# Designing a minibinder for a Streptomyces DUF302 protein

The target is a DUF302 domain-containing protein from Streptomyces.

Target sequence: MSYDRTIRLGGDFDTTVTAVREALADQGFGVLTEIDVRATLKAKLGHDMEDYLILGACNPPLARRALEADRSIGLLLPCNVVVRRDGDTTLVQALDPGTMVTLTGLSALEGVAADATARLDAALRSLS

Starting binder: SLEAAIRRVQALDEANAPRLEELLNAIEAYGKAGDDKAADKKVEEYFKLQGELKKMRFEIMLD

Structure prediction before any mutation:
Amino acid sequence: MSYDRTIRLGGDFDTTVTAVREALADQGFGVLTEIDVRATLKAKLGHDMEDYLILGACNPPLARRALEADRSIGLLLPCNVVVRRDGDTTLVQALDPGTMVTLTGLSALEGVAADATARLDAALRSLS
Amino acid sequence: SLEAAIRRVQALDEANAPRLEELLNAIEAYGKAGDDKAADKKVEEYFKLQGELKKMRFEIMLD
């Protein structure tokens, strides 16, 4: 079973990252943290790679519902959204929120996951 | 070394566990009080700290 929701875009990396932040914000997700994997691997290991950015996206009311159902959910949240280069295109990959239900086995998370999925899909569709 | 990196991550987690628990308790307390704005603000603080810790663990394990 696939854990990602992925779209492929023709724009450059920096323009795509800006658009992703705006699309997420329009759906109530704030980007709280980020990891610049390319910069980090270059600095720590001297390793060259494609642009690869991990965004920690959080919709606080949804995340609060998730925490109320499972205090351990911080292991899975905030949801990662990856923006990375792949040849001449830029990929945007969101973690499938349904994964929190499958990994925890908690039916209480089904509504939160469905709501998060609908909002993430709307954000991703706005970019294509 | 791998051993040293693991010890640094454990120390980081131990140092921040009380703050994470404090934030979870604040979320619950504000939620029970019906103050959704305050609860949501504490949720933001909680997940910001979690994300910062994830970044630090990633960096430590690469040392």
């Amino acid at each position: 079973m696939s854990y990602d929701r992925t779209i492929r875009l023709g724009g450059d990396f920096d323009t795509t990252v800006t658009a992703v932040r705006e699309a997420l914000a329009d759906q109530g997700f704030g980007v709280l943290t980020e990891i610049d994997v390319r910069a980090t691997l270059k600095a720590k290991l001297g390793h060259d790679m494609e642009d690869y950015l991990i965004l920690g996206a959080c919709n606080p009311p949804l995340a609060r519902r998730a925490l109320e159902a499972d205090r351990s959910i911080g292991l899975l949240l905030p949801c990662n959204v990856v923006v990375r280069r792949d040849g001449d295109t830029t990929l945007v990959q969101a973690l499938d929120p349904g994964t929190m239900v499958t990994l925890t086995g908690l039916s209480a998370l089904e509504g939160v996951a469905a709501d998060a999925t609908a909002r993430l899909d709307a954000a991703l569709r706005s970019l294509s | 070394s791998l051993e040293a990196a693991i010890r640094r991550v454990q120390a980081l987690d131990e140092a921040n566990a009380p703050r994470l628990e404090e934030l979870l308790n604040a979320i619950e307390a504000y939620g029970k009080a019906g103050d959704d704005k305050a609860a949501d603000k504490k949720v933001e603080e909680y997940f910001k700290l979690q994300g910062e810790l994830k970044k630090m663990r990633f960096e430590i394990m690469l040392d």

All structures and binding outcomes here are computed predictions, not measurements.

Round 1. The starting binder is our template, and swaps carry forward only when they improve on it. K54R replaces a helix 2 lysine that hydrogen-bonds to the backbone of target Leu77. The variant's predicted affinity roughly matches the template's. Arginine also reaches the backbone of target Gly74 and Pro78, but these bonds bring no clear benefit, so lysine stays.

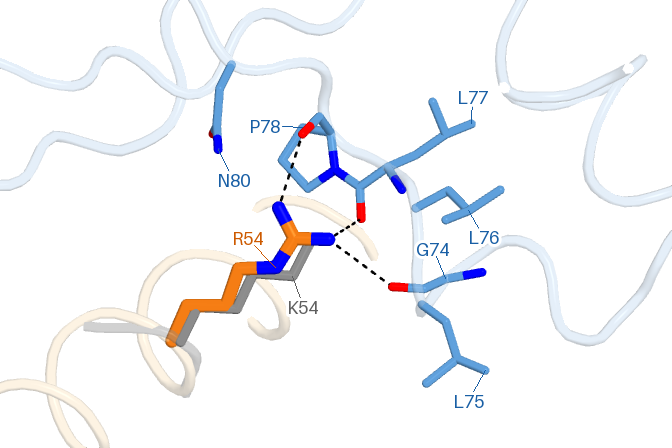
K54R beside target Gly74 through Pro78 and Asn80, with the old side chain gray, the new one orange and target residues blue. Here and below, any dashes link polar atoms that lie close in one sampled model; the text goes by what most predictions agree on, which may be fewer bonds.

Round 2. A39Q and K48T change helix 2 residues that rest against target Arg64 and Leu32, respectively. Here's what the pair does: it lowers predicted affinity. No reliable bound structure emerges. Glutamine may crowd a spot sized for alanine, or threonine may fall short of Leu32.

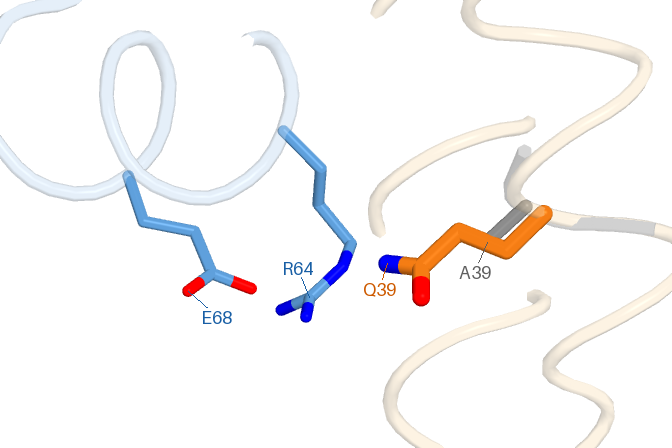
A39Q near target Arg64 and Glu68.

Round 3. Y46L removes a ring lying against target Leu67, while L62Y adds one where leucine meets target Leu41 and Lys44. For this binder, modelled association is less favorable than the template's. Its placement is uncertain, so a shape mismatch at either site is only a guess.

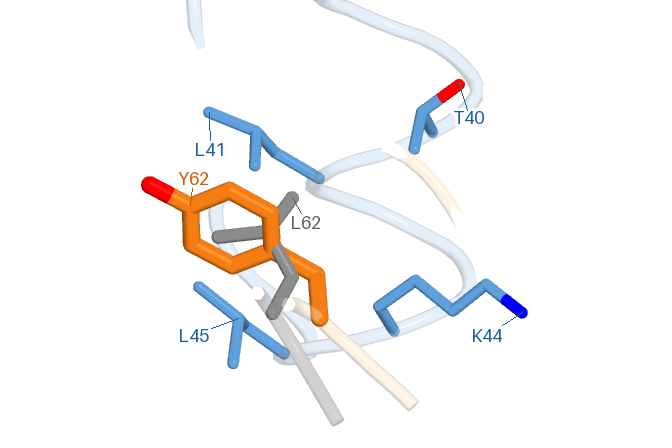
L62Y beside target Thr40, Leu41, Lys44 and Leu45.

Round 4. L24E puts an acid on helix 1, where leucine touches target Leu67 and Arg71. Against the template, it likely ties on binding and is not kept. Glutamate finds no lasting partner, while binder Phe47 gains contact with target Ile73, perhaps offsetting the loss.

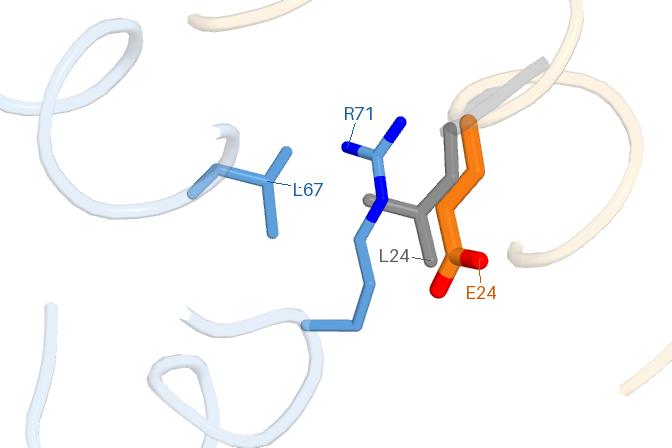
L24E near target Leu67 and Arg71.

Round 5. K54A and K55Q replace the lysine bonded to target Leu77's backbone and its neighbor, which lies against target Ile35. Predicted affinity falls relative to the template. The complex cannot be modelled reliably, but alanine has no side-chain hydrogen bond donor, which may contribute.

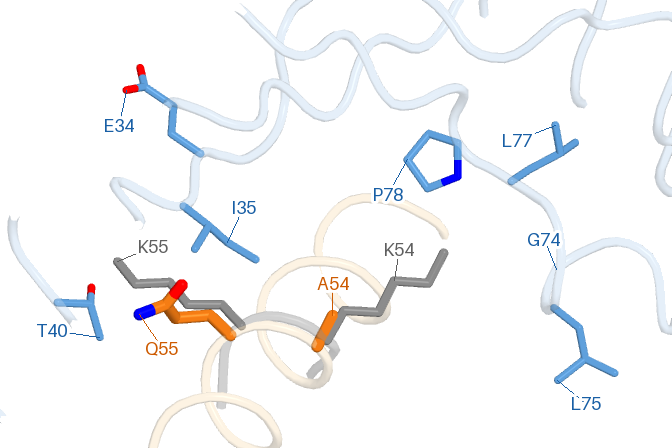
K54A and K55Q with target residues including Ile35 and Leu77.

Round 6. F47W and F58H alter two binder rings: Phe47 nestles among target Cys58, Ala63, Leu67, Leu77 and Pro78, and Phe58 covers target Ile35 and Thr40. Here's what these swaps do: they sharply lower predicted affinity. There is no dependable structure to inspect. Tryptophan may overfill its hydrophobic pocket, and histidine may be too polar for the other patch.

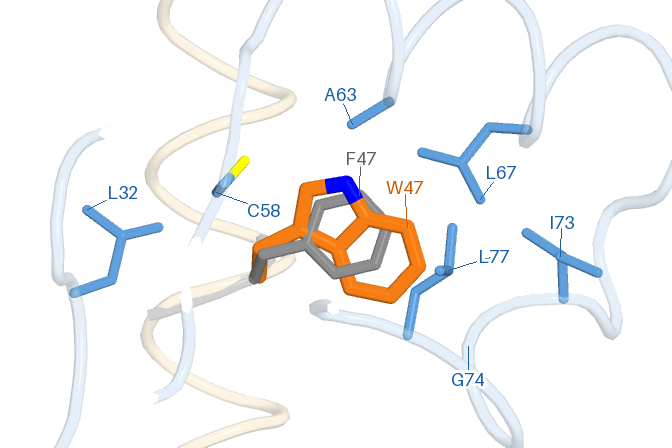
F47W among target residues including Cys58, Ala63, Leu67 and Leu77.

Round 7. I27V, D40S and E59K arrive together. Binder Asp40 sits against target Pro60 and Pro61 and forms a salt bridge with Arg64, while binder Ile27 and Glu59 only graze the target. For this variant, association is predicted to be less favorable, with no clear binding geometry. Serine cannot keep the salt bridge, and the new lysine might repel target Lys44.

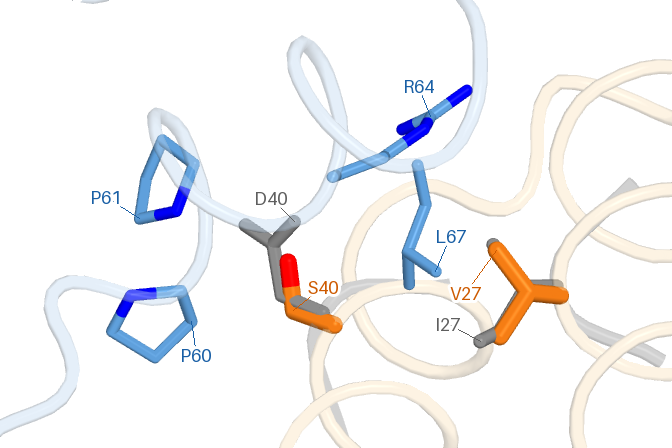
D40S and I27V beside target Pro60, Pro61, Arg64 and Leu67.

Round 8. G51H and K54L replace a glycine that skims target Thr33 and the lysine bonded to target Leu77's backbone. Against the template, the pair likely loses on binding. Where the binder sits is unresolved, but histidine could crowd the interface, and leucine cannot supply lysine's hydrogen bond.

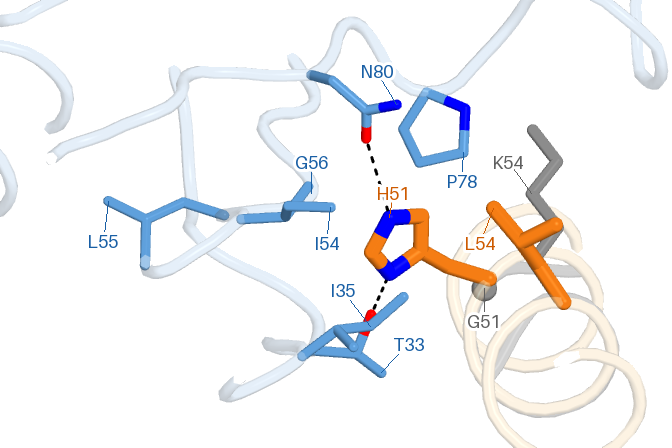
G51H and K54L with target residues including Thr33, Pro78 and Asn80.

Round 9. F47M replaces the ring in the target pocket of Cys58, Ala63, Leu67, Leu77 and Pro78. Predicted affinity rises greatly, and this becomes the template. Methionine keeps those contacts except Ala63, while binder Asp36 gains packing against target Arg64, and binder Tyr46 against target Gly74. A flexible hydrophobic chain probably fits this pocket better than a rigid ring, letting the helix settle.

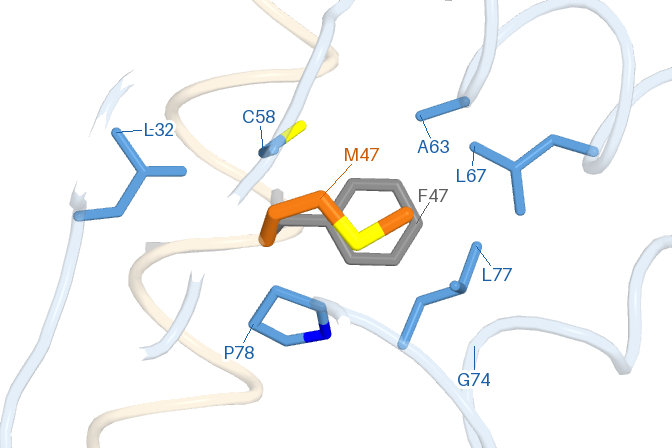
F47M among target residues including Cys58, Leu67, Leu77 and Pro78.

Round 10. E52H changes a helix 2 glutamate that leans on target Thr33. Here's what the swap does: it lowers predicted affinity. Histidine hardly reaches Thr33, binder Glu44 leaves target Pro60, and binder Lys48 loses its bond to target Leu32's backbone. This stretch of helix may sit less snugly.

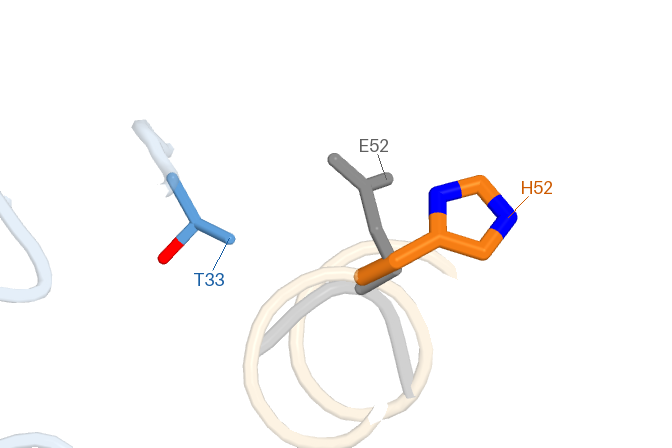
E52H beside target Thr33.

Round 11. Y46F, K55R and D63N change the tyrosine on target Leu67 and Gly74, the lysine on target Ile35, and the terminal aspartate paired with target Lys44. For this binder, modelled association is strongly disfavored. Phenylalanine keeps only Leu67, arginine keeps Ile35, and neutral asparagine loses the salt bridge. Binder Gln50 gains a hydrogen bond to target Gly74's backbone, but binder Lys48 loses its bond to target Leu32. The missing charge and hydroxyl are both plausible causes.

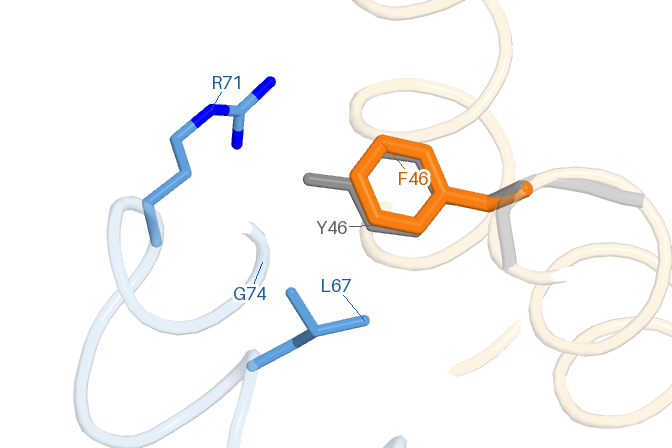
Y46F near target Leu67, Arg71 and Gly74.

Round 12. L24Q and K54R replace the leucine on target Leu67 and Arg71 and the lysine bonded to target Leu77. Against the template, the pair likely wins on binding, and both carry forward. Glutamine hydrogen-bonds to target Arg71, including its backbone, while arginine bonds to target Asn80 and the backbone of Leu77 and Pro78. Among other shifts, binder Met47 gains target Ala63, and binder Glu21 loses a salt bridge to target Arg71. The new hydrogen bonds may explain the gain, but K54R alone tied on an earlier template, so neither swap can claim it.

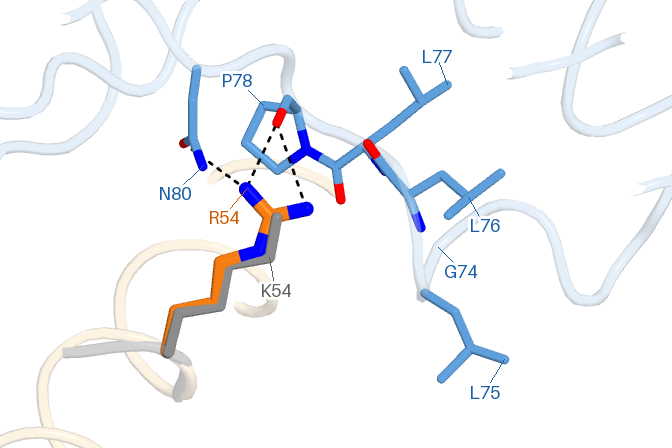
K54R beside target residues including Leu77, Pro78 and Asn80.

Round 13. Q24D, G51H and F58Y change the glutamine bonded to target Arg71, the glycine near target Thr33 and Pro78, and the ring on target Ile35, Val37 and Thr40. Predicted affinity drops steeply, and no trustworthy complex forms. Histidine at binder position 51 again accompanies a loss, suggesting limited room, though the shorter acid or added hydroxyl could also be responsible.

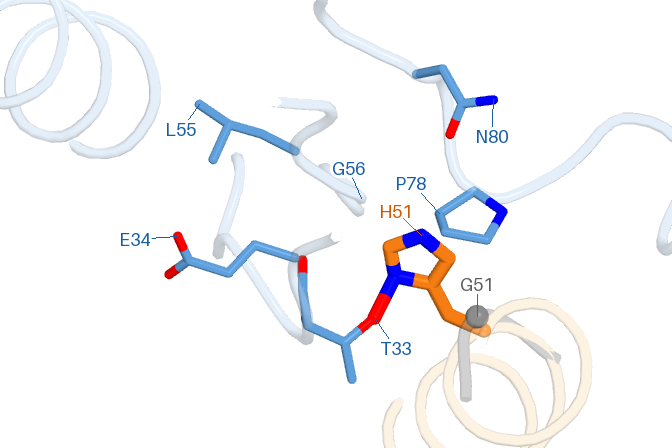
G51H among target residues including Thr33, Pro78 and Asn80.

Round 14. A26E changes a helix 1 alanine that makes no lasting target contact. Here's what it does: it leaves predicted affinity about the same. Glutamate also finds no partner, which probably explains the tie, and alanine stays.

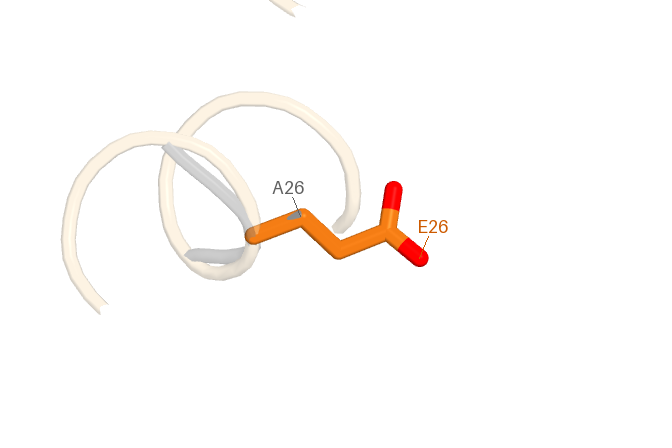
A26E, with no target residue close enough to draw.

Round 15. N25D, I27S and E45A replace an asparagine bonded to target Arg71, an isoleucine brushing target Arg64 and Leu67, and a glutamate with no steady partner. For this binder, modelled association is favored, making it the new template. Aspartate forms a salt bridge with Arg71, serine only skims Arg64, and alanine stays unengaged. Binder Gln24 gains target Leu67, while binder Val43 loses target Pro60. The charge pairing is an attractive explanation, but it is not tested alone.

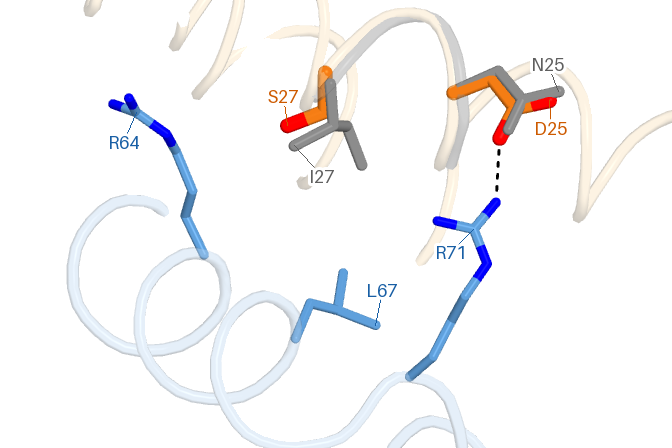
N25D and I27S near target Arg64, Leu67 and Arg71.

Round 16. Q50H replaces a helix 2 glutamine resting on target Gly74. Against the template, it likely loses on binding by a wide margin. Histidine hydrogen-bonds to Gly74's backbone, but binder Tyr46 loses touch with that glycine, and binder Gln24 and Lys48 lose their bonds to the target backbone. The ring may make its own bond at the cost of shifting the wider interface.

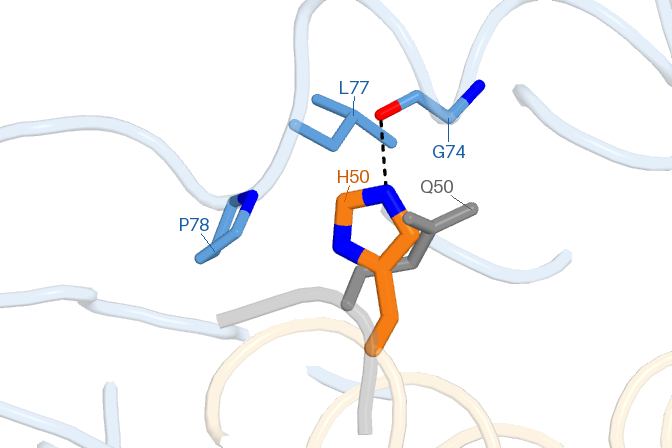
Q50H beside target Gly74, Leu77 and Pro78.

Round 17. Y46F, F58L and E59F change the tyrosine on target Leu67 and Gly74, the ring on target Ile35, Val37 and Thr40, and a glutamate grazing target Thr40 and Lys44. Predicted affinity falls far below the template's. Binder Phe59 now lies against Thr40 and Lys44, but binder Leu58 scarcely reaches its patch and binder Phe46 loses Gly74. Binder Gln24 also loses target Leu67 and its bond to Arg71's backbone. The added packing apparently cannot repay these losses.

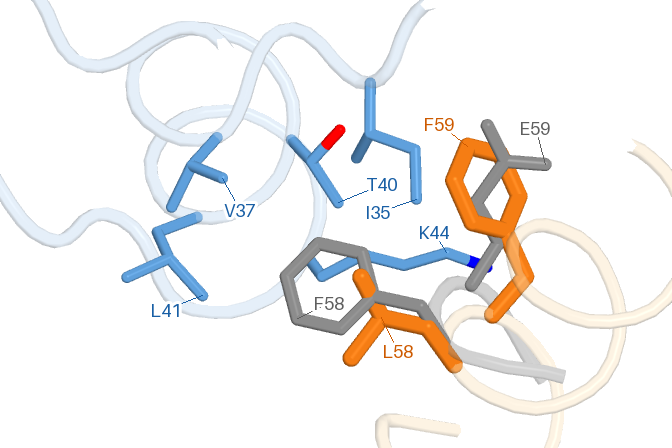
F58L and E59F beside target Ile35, Val37, Thr40, Leu41 and Lys44.

The best design is the round 15 template, carrying L24Q, N25D, I27S, E45A, F47M and K54R. It is predicted to bind far better than the starting binder, with a confidently modelled interface.

Final binder: SLEAAIRRVQALDEANAPRLEELQDASEAYGKAGDDKAADKKVEAYMKLQGELRKMRFEIMLD

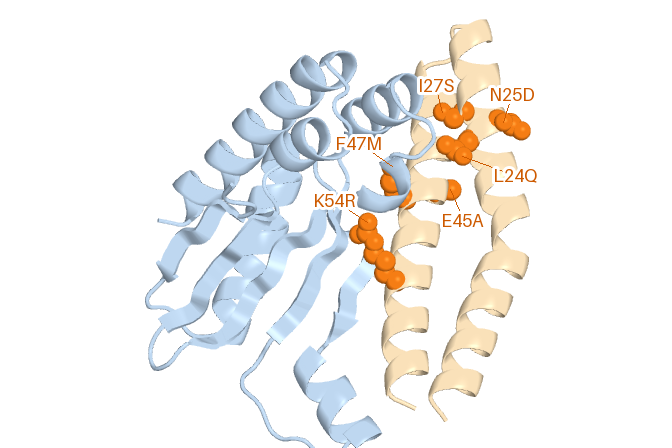
The final complex, with the target pale blue, the binder pale orange and changed side chains as orange spheres.

So what does this target want? The predictions favor a hydrophobic stripe along binder helix 2. The clearest preference is flexible Met47 in the pocket around target Cys58, Leu67 and Leu77. Alongside it, binder Tyr46 covers target Leu67 and Gly74, binder Phe58 covers target Ile35, Val37 and Thr40, and binder Leu62 meets target Leu41.

Around that stripe, the favored design matches positive charges with acids: binder Asp25 and Glu28 for target Arg71, binder Asp36 and Asp40 for target Arg64, and binder Asp63 for target Lys44. Long hydrogen bond donors on the binder, Gln24, Lys48 and Arg54, reach the target's backbone.

The predictions argue against histidine at binder positions 50 and 52. More tentatively, since these swaps come in groups, they discourage enlarging binder Gly51, putting tryptophan at 47, replacing Tyr46 or Phe58, or removing the donor at 54 or the acids at 40 and 63. They favor new contacts that leave the rest of the interface well seated.